Researcher: The target is ribosome-binding factor A from an Acidobacteriota bacterium: MQPSRRPQRIALQIQHEVSVMISRDMKDRRVGFVTVTGVQMSPDLRHARIFVSLMGSEEEKKESMDTLTHAAGWIRRELGQRIRMKFVPEIAFLTDTSQDYGRHIDELIDKIHGNTDE

The starting nanobody, numbered sequentially, is: QVKLEESGGGSVQTGGSLRLTCAASGRTSSIDQVGWFRQAPGKEREFVSGIRVFIGSTGYADSVKGRFTISRDNAKNTVDLQMNSLKPEDTAIYYCAALVLEREGGDFTGQWYWGQGTQVTVSS

Modeller: All structures and changes in binding here are computed, not measured.

Researcher: What do Asp32→Glu, Gly35→Asp, Arg52→Tyr and Leu99→Tyr do together in the nanobody?

Modeller: They are expected to hurt badly. In the starting design, our reference, Asp32 hydrogen-bonds to target Ser23 and Arg52 to the backbone of target Ile22 and Gly32. The variant has no reliable pose, and no single substitution can be blamed.

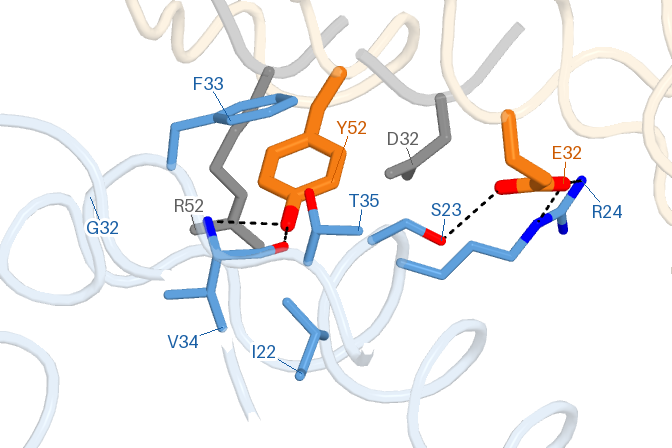
Arg52→Tyr and Asp32→Glu near target Ile22, Ser23 and Gly32, with old side chains gray, new ones orange and target residues blue. Here and below, any dashes link polar atoms that lie close in one sampled model; the text counts only contacts that most of the models share.

Researcher: And Arg52→Leu, Phe54→Gly, Ile55→Thr and Thr109→Ser?

Modeller: The calculation strongly disfavors them. In the reference, Phe54, Ile55 and Thr109 rest against target Arg24, Arg29 and Gln15, respectively. All the replacements are smaller, but the pose is too uncertain to show which matters.

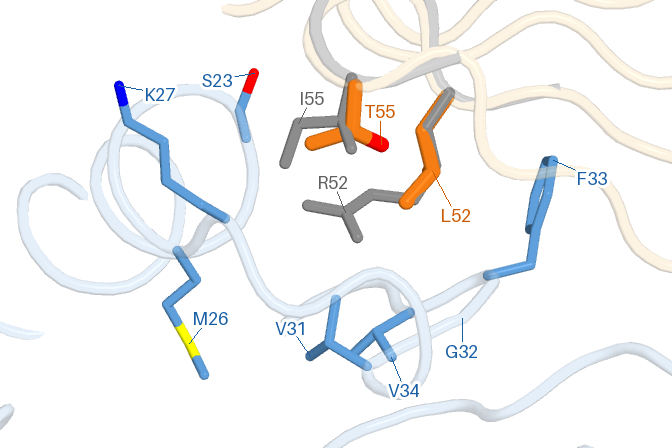
Arg52→Leu and Ile55→Thr near target Ser23, Lys27 and Gly32, with the variant overlaid on the reference pose.

Researcher: What about Arg52→Lys alone, in CDR2?

Modeller: The predicted effect is negative, with no dependable pose. Lysine keeps the charge but may not reproduce arginine's hydrogen bonds to the target backbone.

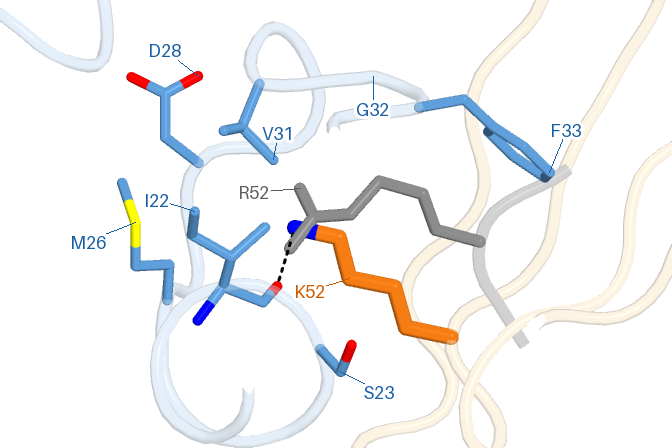
Arg52→Lys near target Ile22, Val31 and Gly32.

Researcher: How does Gly110→Gln fare in CDR3?

Modeller: It comes out ahead in the prediction and becomes the reference. Glycine made no lasting contact, whereas glutamine hydrogen-bonds to target Ser19 and the backbone of target Val36. Its amide apparently bridges helix and strand, outweighing some packing lost against target Tyr101, Ile105 and Ile109.

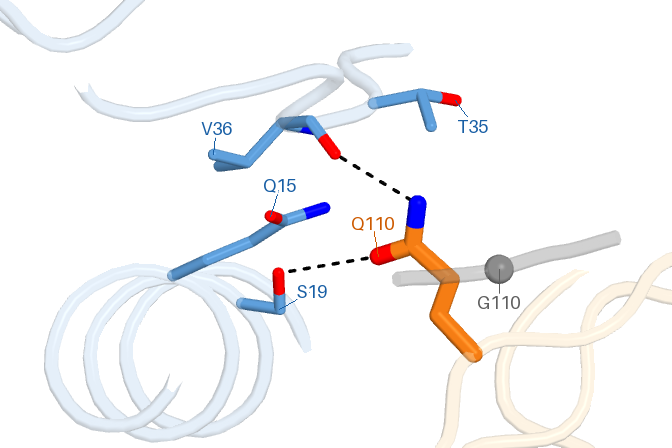
Gly110→Gln beside target Ser19 and Val36.

Researcher: And Arg103→Phe, in the same loop?

Modeller: It is inferior by the score. Both side chains lie against target His16, but phenylalanine cannot keep the salt bridge to target Glu17. The binder's Gln110 also loses its bond to target Ser19, and either loss could contribute.

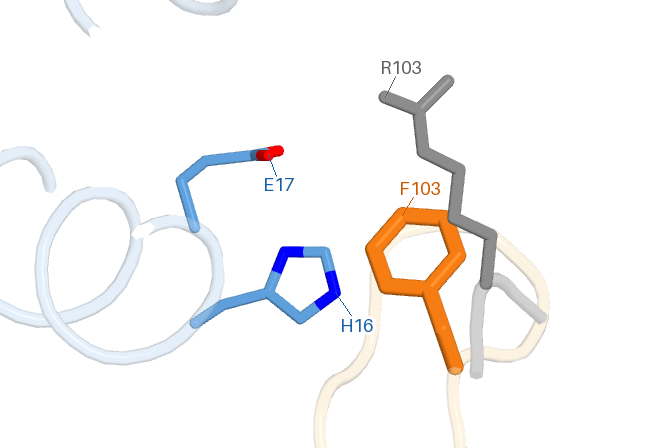
Arg103→Phe beside target His16 and Glu17.

Researcher: What does Val53→Trp do in CDR2?

Modeller: The predicted effect is neutral, so valine stays. Neither residue touches the target consistently, which probably explains why the extra bulk matters little.

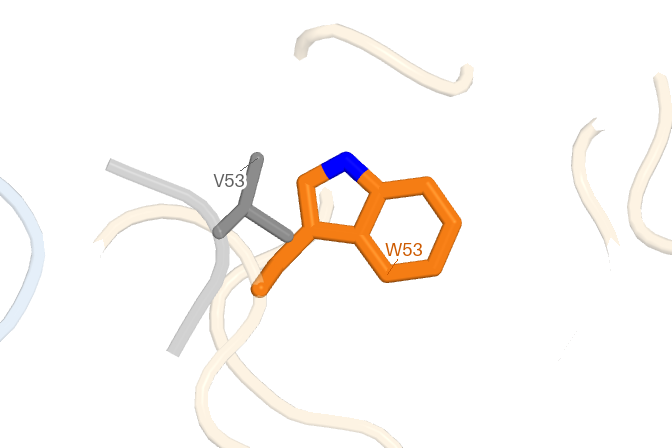
Val53→Trp, with no target residue near enough to draw.

Researcher: And Gly35→Tyr in CDR1?

Modeller: It is expected to hurt. Glycine only grazed target Phe33, while tyrosine presses against it and target Met55. However, the binder's Gln33 and Phe47 lose their packing on that phenylalanine, so the new ring seems to displace useful neighbours.

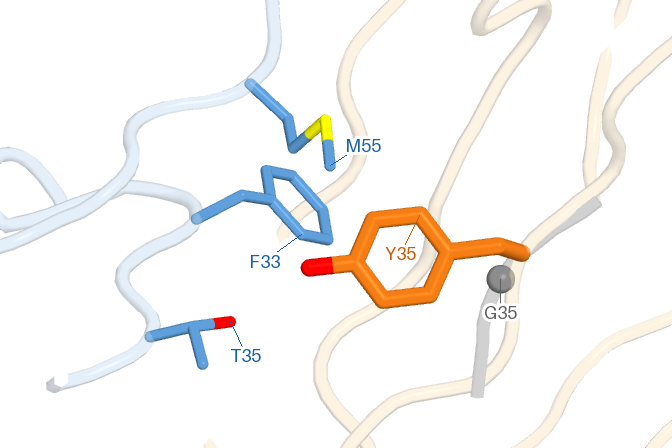
Gly35→Tyr beside target Phe33 and Met55.

Researcher: What about nearby Gln33→Val?

Modeller: The calculation disfavors it. Valine still touches target Phe33 but gives up glutamine's hydrogen bond to the backbone of target Val34. That strand appears to want a polar partner.

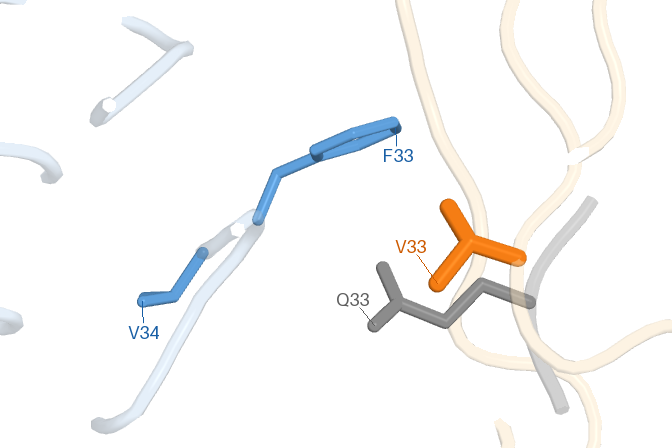
Gln33→Val beside target Phe33 and Val34.

Researcher: How do Asp32→Leu, Gln33→Asn, Ile55→Thr and Leu101→Ser perform together?

Modeller: They are superior by the score, and all enter the reference. Leu32 gives up aspartate's salt bridge to target Arg24 but covers target Ser19, Val20 and Ser23. Ser101 leaves that Ser19 and Val20 patch and hydrogen-bonds to target His16. Asn33 keeps an amide bonded to the backbone of target Val34, and Thr55 adds contact with target Arg24. Leucine may take over the patch that the other leucine vacates, but the credit belongs to the group.

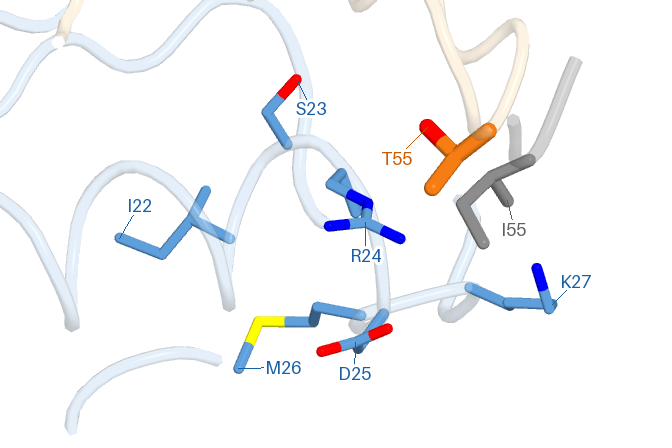
Ile55→Thr near target Ser23, Arg24 and Lys27.

Researcher: And Leu32→Val, Gly50→Pro, Ser57→Glu and Phe108→Tyr?

Modeller: They fall far behind in the prediction, with no trustworthy pose. In the reference, Leu32 and Phe108 both lie along the target helix, the latter against Leu12, Gln13 and His16, while Gly50 and Ser57 only brush the target. Proline might distort the binder's strand, but the cause is unresolved.

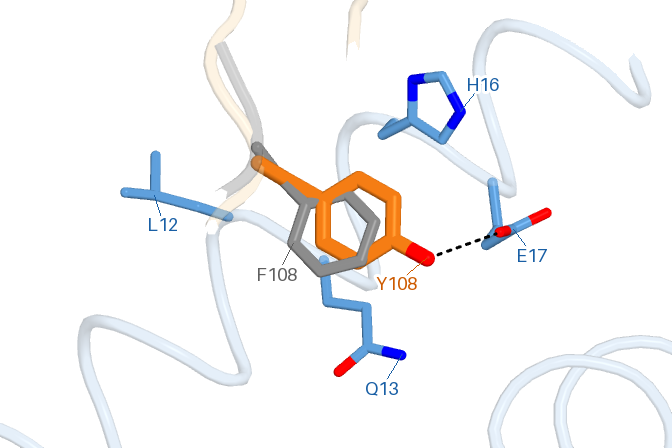
Phe108→Tyr near target Leu12, Gln13 and His16.

Researcher: What does Arg52→Leu do by itself on this reference?

Modeller: It is expected to help and is carried forward. Arginine bonded to the backbone of target Ile22, Met26, Val31 and Gly32. Leucine instead nestles against target Ile22, Ser23 and Phe33, while the binder's Thr55 and Ser57 gain hydrogen bonds to the target. Nonpolar packing seems to suit this site when neighbours supply the polar contacts. The earlier group containing Leu52 had other substitutions and a different background, so it said little about leucine itself.

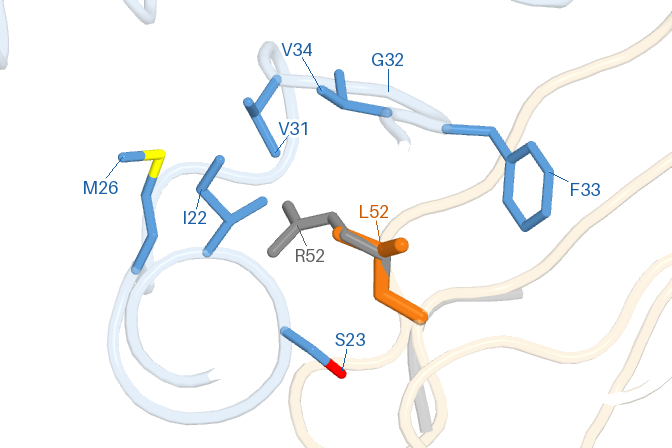
Arg52→Leu among target Ile22, Ser23 and Phe33.

Researcher: How about Asp107→Pro in CDR3?

Modeller: The predicted effect is negative. Aspartate formed a salt bridge with target Arg9, whereas proline finds no stable partner and the pose changes. The lost charge or a stiffer loop could be responsible.

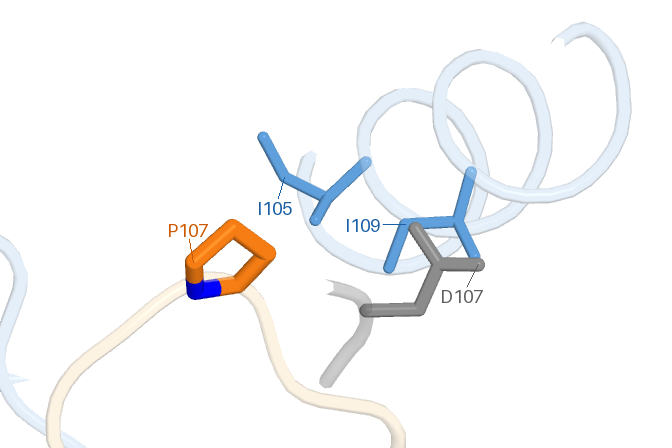
Asp107→Pro near target Ile105 and Ile109, with the old binder overlaid on the new pose.

Researcher: And Phe54→Tyr in CDR2?

Modeller: It comes out level in the prediction, and phenylalanine stays. Either ring lies against target Arg24, and the hydroxyl appears to add little.

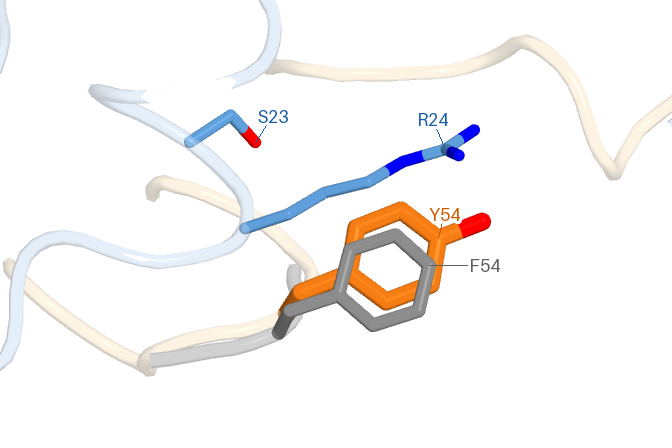
Phe54→Tyr beside target Ser23 and Arg24.

Researcher: What happens with Gly59→Trp, also in CDR2?

Modeller: It is far inferior by the score. Glycine sat lightly against target Phe33, Met55 and Glu60. Tryptophan packs against target Gly32 and Phe33, but the binder's Leu32 and Asn33 lose their hydrogen bonds to target Ser23, Val34 and Thr35. The bulky ring may wedge the surfaces apart.

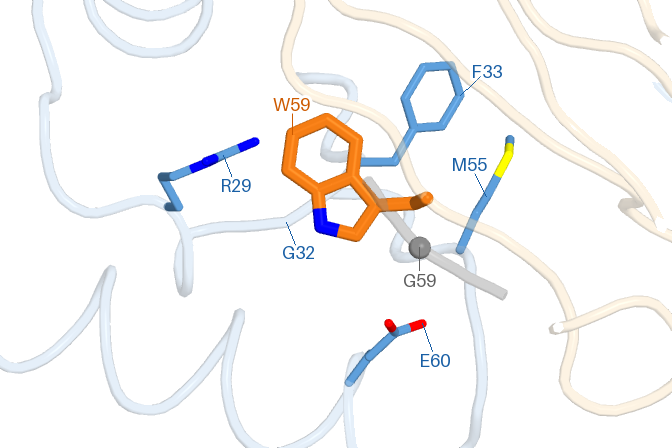
Gly59→Trp near target Gly32, Phe33 and Met55.

Researcher: And Phe54→Gly alone?

Modeller: It is disfavored by the calculation. The contact with target Arg24 disappears and the pose shifts. Since tyrosine was tolerated, a ring against that arginine probably helps position the loop.

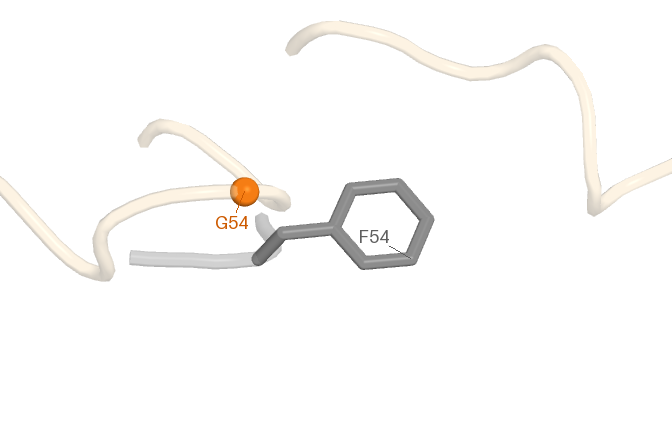
Phe54→Gly, with the old binder overlaid on the new pose and no target residue near enough to draw.

Researcher: What about Ser29→Thr, Thr55→Glu, Ser101→Ala and Gly106→Ser?

Modeller: The predicted effect is strongly negative. Binder position 29 loses its backbone bond to target Arg24, and Ala101 cannot hydrogen-bond to target His16. Glu55 touches target Ser23 but lacks Thr55's backbone bonds to that residue and target Arg29. Ser106 makes no lasting contact. The polar network appears to unravel, though no substitution is isolated.

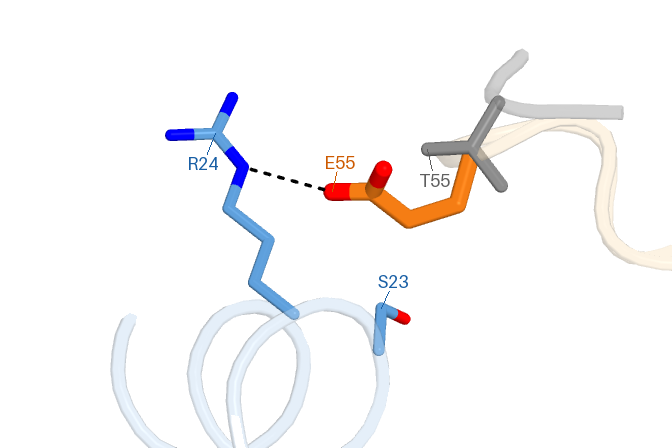
Thr55→Glu near target Ser23 and Arg24, with the old binder overlaid on the new pose.

Researcher: Which design is best overall?

Modeller: The one combining Asp32→Leu, Gln33→Asn, Arg52→Leu, Ile55→Thr, Leu101→Ser and Gly110→Gln. It is far ahead of the start in the prediction, with a confidently modelled interface: QVKLEESGGGSVQTGGSLRLTCAASGRTSSILNVGWFRQAPGKEREFVSGILVFTGSTGYADSVKGRFTISRDNAKNTVDLQMNSLKPEDTAIYYCAALVSEREGGDFTQQWYWGQGTQVTVSS

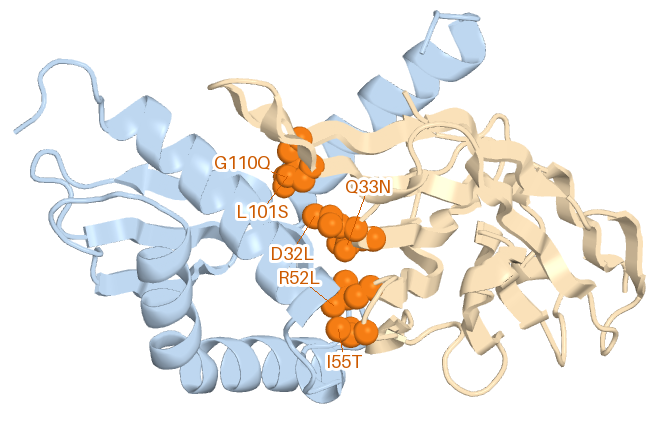
The final complex, with the target pale blue, the binder pale orange and the changed side chains as orange spheres.

Researcher: What does this target want from a binder?

Modeller: The predictions favor nonpolar packing surrounded by hydrogen bonds. That means leucine at binder position 52 against target Ile22 and Phe33, an amide at 33 for the backbone of target Val34, and glutamine at 110 for target Ser19. They also favor an aromatic ring at 54 beside target Arg24, and keeping Arg103 and Asp107 near target His16 and Arg9. The binder's Leu32, Thr55 and Ser101 are supported only as part of a group.

The binder's framework contributes through Phe37 and Phe47 on target Met55, Arg45 paired with target Asp106, and Trp114 on target Ile105, Ile109 and Ile112, although no variant tests these.

The predictions argue against large rings at binder glycines 35 and 59, and against losing the polar side chain at 33 or the ring at 54. Added contact around target Phe33 appears unhelpful when it costs the interactions already there.